Substitutions in a minibinder against prefoldin subunit beta

The target is prefoldin subunit beta from Archaeoglobi: MGELPPQVQNLVAQLQQLQQQLQAVITQRAQVEALLRDTEQALEELQKVDDETPVYKAVGNILVKEKKEDVIKELTEKKETYEIRIKTLQRQEEKLRERFAETQQKLQNLLSPQAG

The starting binder is: MRRLRVEVEKSGDEEPLVAEVEEPALEDAVYRLVVRLLKPDEFPALRIRVREVDEDGEEKELFSKSIEVEGGDPEEIARKIGELALEALREAQ

The predicted pose of the binder on its target:
Amino acid sequence: MGELPPQVQNLVAQLQQLQQQLQAVITQRAQVEALLRDTEQALEELQKVDDETPVYKAVGNILVKEKKEDVIKELTEKKETYEIRIKTLQRQEEKLRERFAETQQKLQNLLSPQAG
Amino acid sequence: MRRLRVEVEKSGDEEPLVAEVEEPALEDAVYRLVVRLLKPDEFPALRIRVREVDEDGEEKELFSKSIEVEGGDPEEIARKIGELALEALREAQ
């Protein structure tokens, strides 16, 4: 049973924390991507409906009769919002991966006498 | 009694769910098909198509309804859509 220097212990703890943060961001991105996919598929199906045919919005036990064009507009706005959220989460993921790689390299340098 | 072919299509699925029932069972059939299709945290578009099937097996569409699901309990949503279908059937007569 070897004892690790405090500097090594800190880097290992950082890697574990970064891995947990990265998994959380990946999970969030997957959730928003599923919402985007649902929105895109709904838009595709609703565009097949005649323009004069009303579309019902279902929110729990409430059905609201709406114009097709209004529902399409709302879904298009949701799609744009989800696309922005996905890009934001992707950038967060990239930054976490960079921090993970940097921390991993620091650990490898401490465990290896050879440079670089 | 009229025999009805009920189709419920969910956006993203390739095939609708289908049931054939006698007219008095329309509301329950729609409810059951929608409950089977909807999952919590899904926000699909649904299309309900109801056709009359005659003695020769010929089909005639009575009505079609399009619904965008924004949230809520799938069972409550399915119940309201069943009610919508029953109302639509009455208007188609």
């Amino acid at each position: 049973m070897g004892e690790l220097p405090p500097q090594v212990q800190n880097l290992v703890a950082q890697l574990q924390q970064l891995q947990q943060q990265l998994q959380a961001v990946i999970t969030q991105r997957a959730q928003v991507e599923a919402l985007l996919r649902d929105t895109e598929q709904a838009l595709e199906e609703l565009q097949k409906v005649d323009d004069e045919t009303p579309v019902y919005k279902a929110v729990g036990n409430i059905l609201v009769k709406e114009k097709k064009e209004d529902v399409i507009k709302e879904l298009t706005e949701k799609k744009e919002t989800y696309e922005i959220r996905i890009k934001t989460l992707q950038r967060q993921e990239e930054k976490l991966r960079e921090r993970f790689a940097e921390t991993q390299q620091k650990l490898q340098n401490l465990l290896s006498p050879q440079a670089g | 009694m009229r025999r009805l072919r009920v189709e419920v299509e969910k956006s993203g699925d390739e095939e609708p769910l289908v049931a054939e029932v006698e007219e008095p069972a329309l509301e329950d059939a729609v409810y059951r098909l929608v409950v089977r299709l909807l999952k919590p945290d899904e926000f699909p578009a649904l299309r309900i198509r109801v056709r009359e099937v005659d003695e020769d097996g010929e089909e005639k569409e009575l009505f079609s309804k399009s619904i965008e699901v924004e949230g809520g309990d799938p069972e409550e949503i399915a119940r309201k859509i069943g009610e919508l279908a029953l109302e639509a059937l009455r208007e188609a007569q």

All structures and outcomes here are computed predictions, and none comes from an experiment.

The first variant combines E9Y, in the binder's first strand, with V69M, in its fourth. The starting baseline has no reliable placement on the target, so neither old residue has assignable contacts. The pair is a weaker predicted hit than the baseline. Its placement is also uncertain, and neither substitution can be singled out.

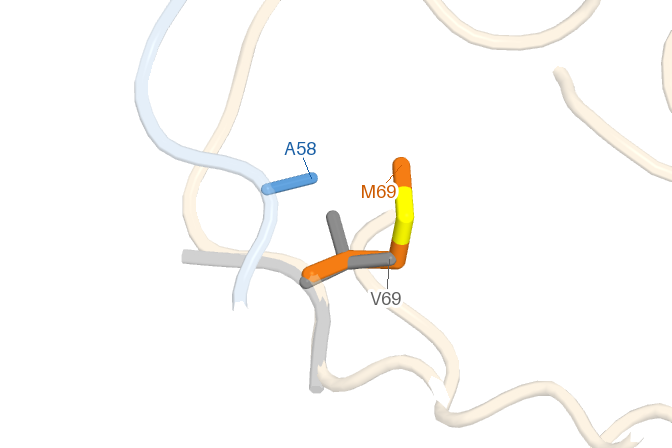
V69M near target A58, with the old side chain gray, the new one orange and the target blue. In every panel, a dashed line is a polar contact in that particular model; the text counts only contacts that most of the models share.

V69W replaces the same unplaced valine with tryptophan. According to the structural model, this decreases binding. No dependable interface emerges to explain why.

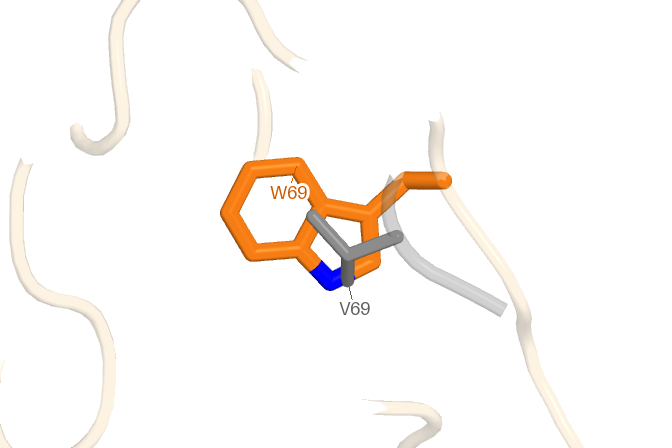
V69W, with the old binder overlaid on the new pose and no target residue close enough to draw.

S11R puts a long, positive side chain in a binder loop, where serine has no defined partner. Versus the baseline, it is predicted to bind worse. The docking stays unresolved.

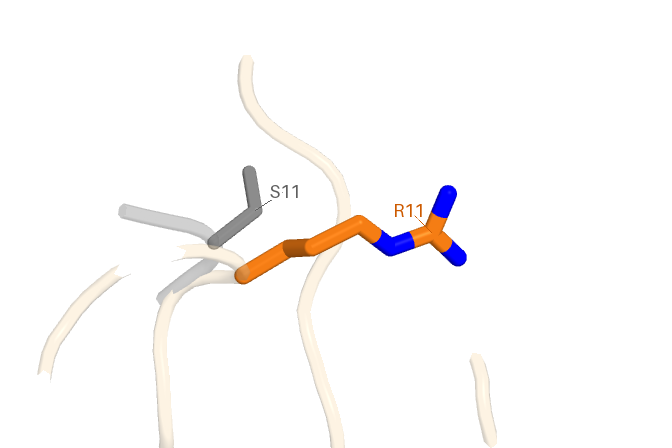
S11R, with the old binder superimposed on the new pose and no target residue in range.

V69F tries phenylalanine in place of the fourth-strand valine. It is a weaker computed hit, again without a trustworthy pose. Both aromatics lose to valine, possibly because its branched side chain suits a strand.

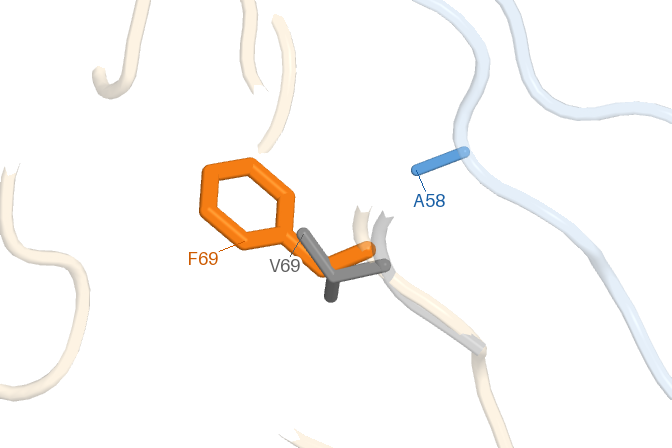
V69F beside target A58.

G72Y adds a ring at a binder loop glycine with no established contacts. In the model, this decreases binding. The loop may need glycine's flexibility, but the complex is too uncertain to tell.

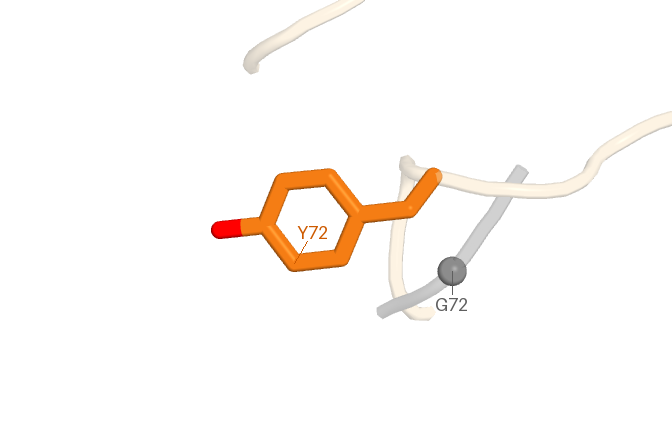
G72Y, with the old binder overlaid on the new pose and no target residue nearby.

K80F swaps a lysine in the binder's second helix, also without a known partner, for a hydrophobic ring. It is expected to bind worse than the baseline. There are no reliable contacts to interpret, and the starting sequence remains the baseline.

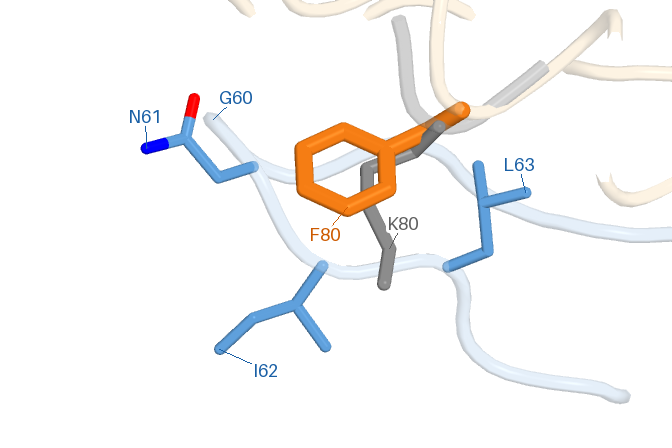
K80F with target G60, N61, I62 and L63.

E9R reverses the charge of the binder's unplaced first-strand glutamate. This variant is a stronger predicted hit and becomes the baseline. The binder now docks credibly, with its R9 forming a salt bridge to target helix residue E45, although the target's positive K48 is close. Replacing a likely repulsion from E45 with an attraction may explain the gain.

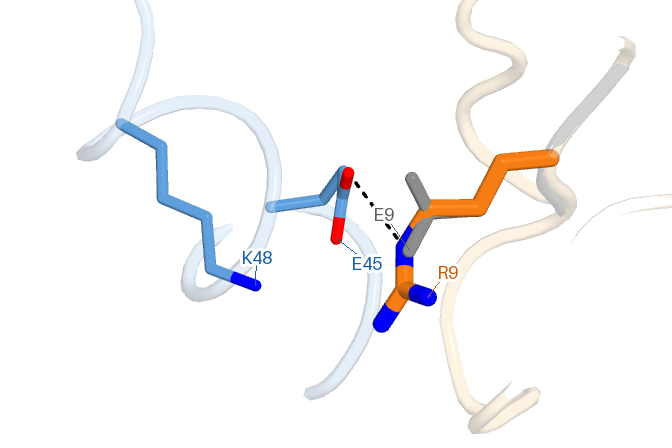
E9R with target E45 and K48.

F43W and K80R come together. Binder loop residue F43 rests on target L35 and makes a backbone hydrogen bond to D38, while binder K80 lies against target N61 and L63. According to the model, the pair greatly decreases binding. The defined pose disappears. Either bulkier side chain might fit poorly, but their effects cannot be separated.

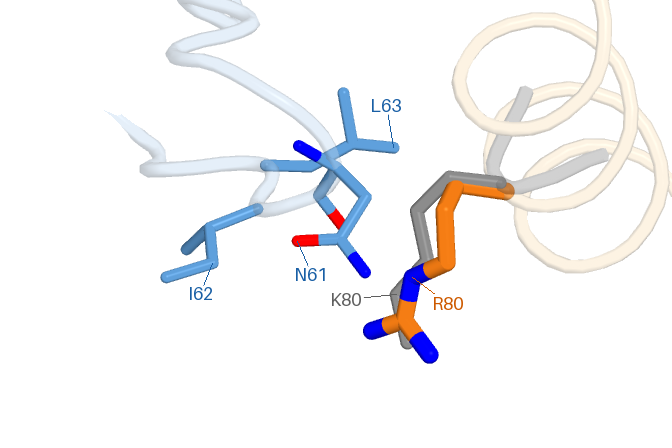
K80R with target N61, I62 and L63.

E68V changes a fourth-strand glutamate that pairs its backbone with target Y56 and A58 and touches target V71 and L75. Versus the baseline, it is predicted to bind far better, and it is carried forward. V68 keeps the backbone bonds and nestles against target L46 and L75, while binder A45 loses its contact with L46. Valine probably wins because it favors strands and avoids burying a charge among hydrophobic side chains.

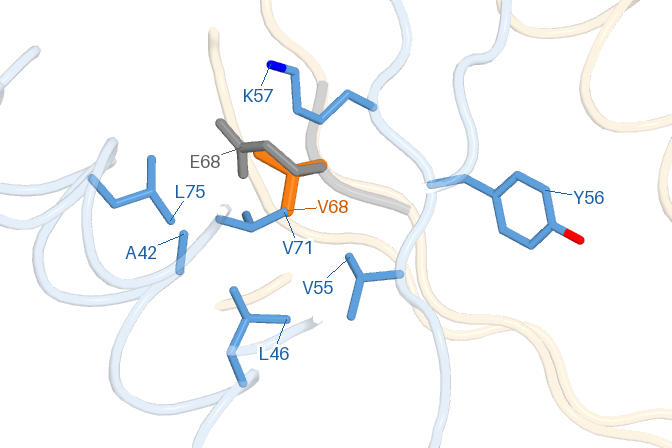
E68V among target L46, Y56, V71 and L75.

R9H is paired with K65M. Binder R9 holds the salt bridge to target E45, and K65, in the fourth strand, only grazes target Y56. The variant is a stronger modelled hit, so both substitutions join the baseline. H9 leans on E45, and M65 brushes target T53, P54 and Y56. Backbone hydrogen bonds appear from binder S66, G71 and D73 to target P54, A58 and N61, respectively, while binder I67, G71 and K80 let go of target Y56, G60 and N61. Longer strand pairing may outweigh the lost salt bridge, though neither substitution can take sole credit.

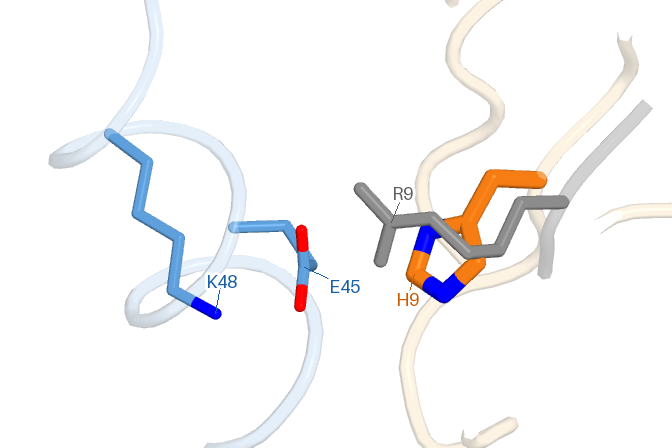
R9H with target E45 and K48.

E70W replaces a binder loop glutamate that forms salt bridges with target K57 and K78, sits near the like-charged E74 and pairs its backbone with A58. In the model, binding is essentially unaffected, so the baseline stands. W70 keeps the backbone bond and spreads over target K57, V59, E74, L75 and K78. The added packing plausibly offsets the lost salt bridges.

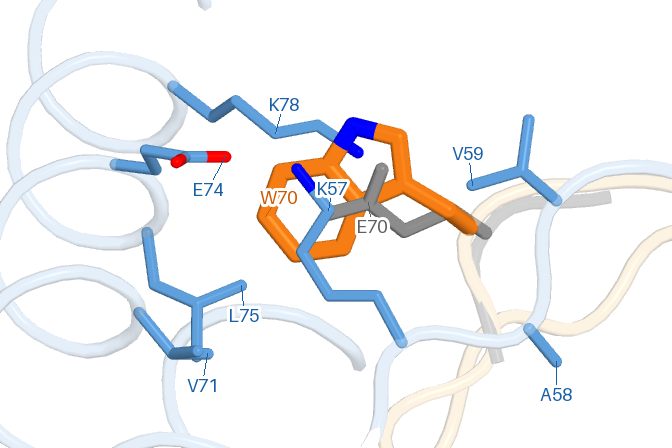
E70W with target K57, V59, E74, L75 and K78.

S11R returns on the current baseline, where the serine touches target Q41 and E45. It is predicted to bind worse. R11 keeps both contacts but approaches target K48, and binder H9 loses E45 as binder A45, R47 and S66 engage it. Repulsion from K48 may contribute here, though that cannot be checked for the earlier, unplaced S11R variant.

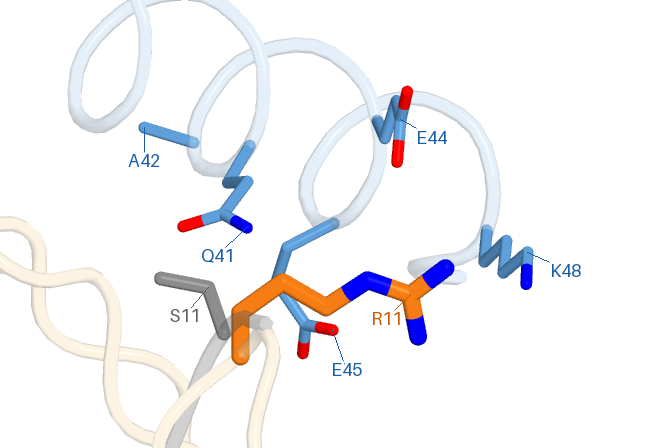
S11R with target Q41, E45 and K48.

G12Y and P44V alter two binder loop residues that lightly touch target Q41 and A42, respectively. The variant is a much weaker predicted hit. Y12 reaches target K48 and makes a backbone hydrogen bond to E45, but V44 has no lasting partner. Binder H9 and S11 leave the target helix, despite new contacts elsewhere. Losing glycine, proline or both may reshape the loops.

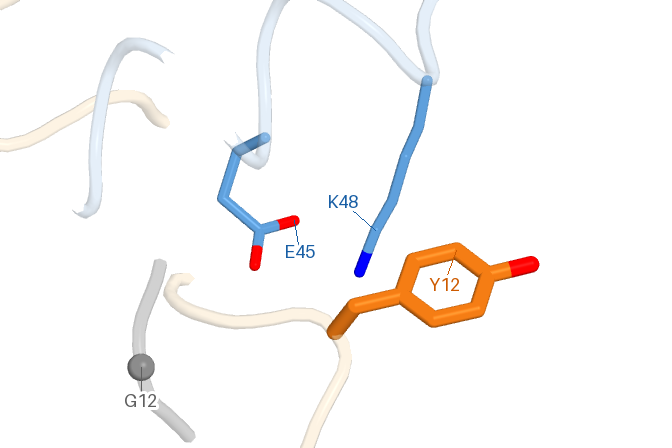
G12Y near target E45 and K48, with the old binder overlaid on the new pose.

L17E changes a leucine in the binder's second strand that has no persistent target contact. According to the model, binding is about unchanged, and the substitution is not kept. E17 finds no partner either, probably because it lies outside the interface.

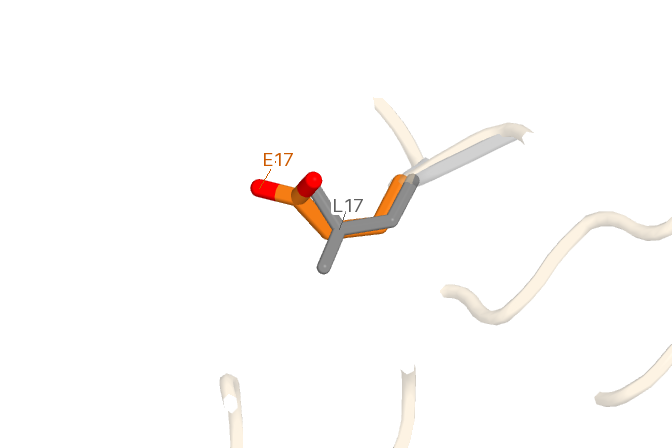
L17E, with no target residue close enough to draw.

M65K comes with L84A. Binder M65 skims target T53, P54 and Y56, while L84, in the second helix, sits against target Y56 and L63. Versus the baseline, the pair is computed to bind worse. K65 contacts and hydrogen bonds to Y56, but A84 scarcely reaches L63, and the backbone bonds gained with R9H and K65M vanish. Thinner hydrophobic packing or shorter strand pairing could be responsible.

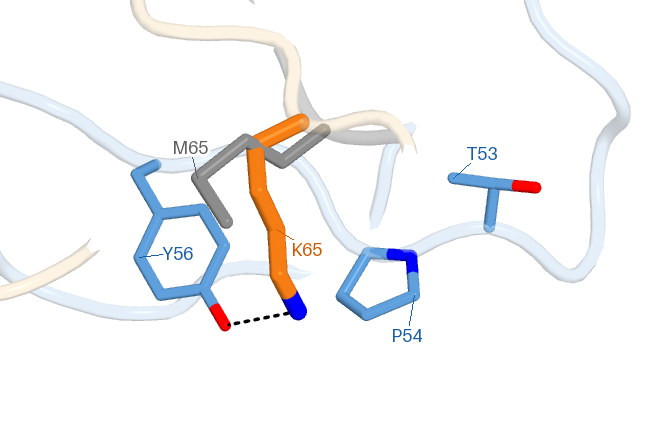
M65K with target T53, P54 and Y56.

E76S shortens a second-helix binder residue that touches target N61. It is a comparable predicted hit, leaving the baseline in place. S76 still meets N61, suggesting that this contact needs neither length nor charge.

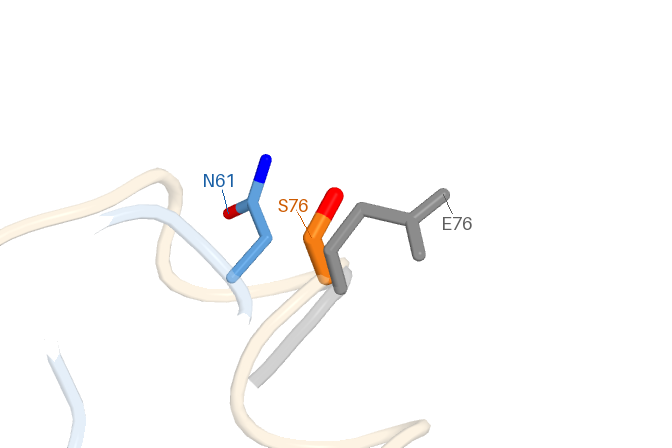
E76S beside target N61.

S66L and V68I enlarge two fourth-strand residues. Binder S66 pairs its backbone with target P54 and Y56, while V68 pairs with Y56 and A58 and contacts target L46, V71 and L75. The model leaves binding about the same, and neither is kept. The backbone bonds persist and L66 meets target E45, L46 and V49, but I68 retains only L46 as a packing partner and binder H9 loses E45. The extra bulk seems to redistribute contacts without a net benefit.

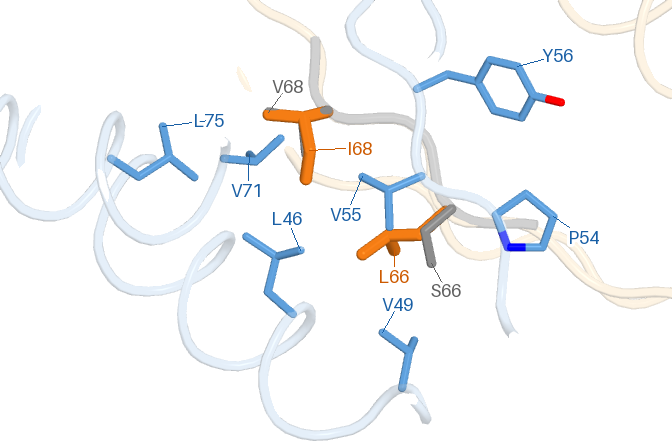
V68I and S66L with target L46, V49, P54, Y56, V71 and L75.

The best design overall carries E9H, K65M and E68V. It has a confidently modelled interface and is predicted to bind far better than the start: MRRLRVEVHKSGDEEPLVAEVEEPALEDAVYRLVVRLLKPDEFPALRIRVREVDEDGEEKELFSMSIVVEGGDPEEIARKIGELALEALREAQ

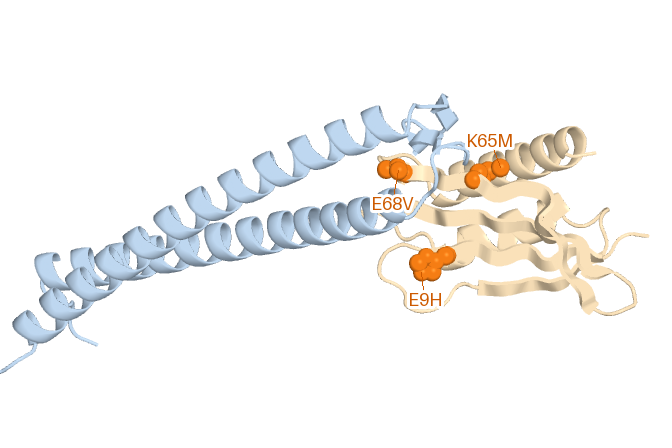
The final complex, with the target pale blue, the binder pale orange and side chains that differ from the start as orange spheres.

The predictions favor a binder whose positions 66, 68, 70 and 71 pair their backbones with target P54, Y56 and A58. The clearest side-chain preference is a branched hydrophobic residue at binder 68, facing target L46, V71 and L75. Opposite target E45, binder 9 does better as arginine than glutamate, and better again as histidine when combined with M65. Binder I77, K80, I81 and L84 cover target Y56, A58 and L63 with largely nonpolar packing, and binder F43 covers target L35, although their individual contributions are not isolated.

On the binder, position 70 accepts glutamate or tryptophan, and L17E and E76S are tolerated. The predictions argue against glutamate at 9 or 68, arginine at 11, and the pairs F43W with K80R, G12Y with P44V, and M65K with L84A. Aromatics at 69, 72 and 80 are also disfavored, but that evidence comes only from a binder with no settled pose.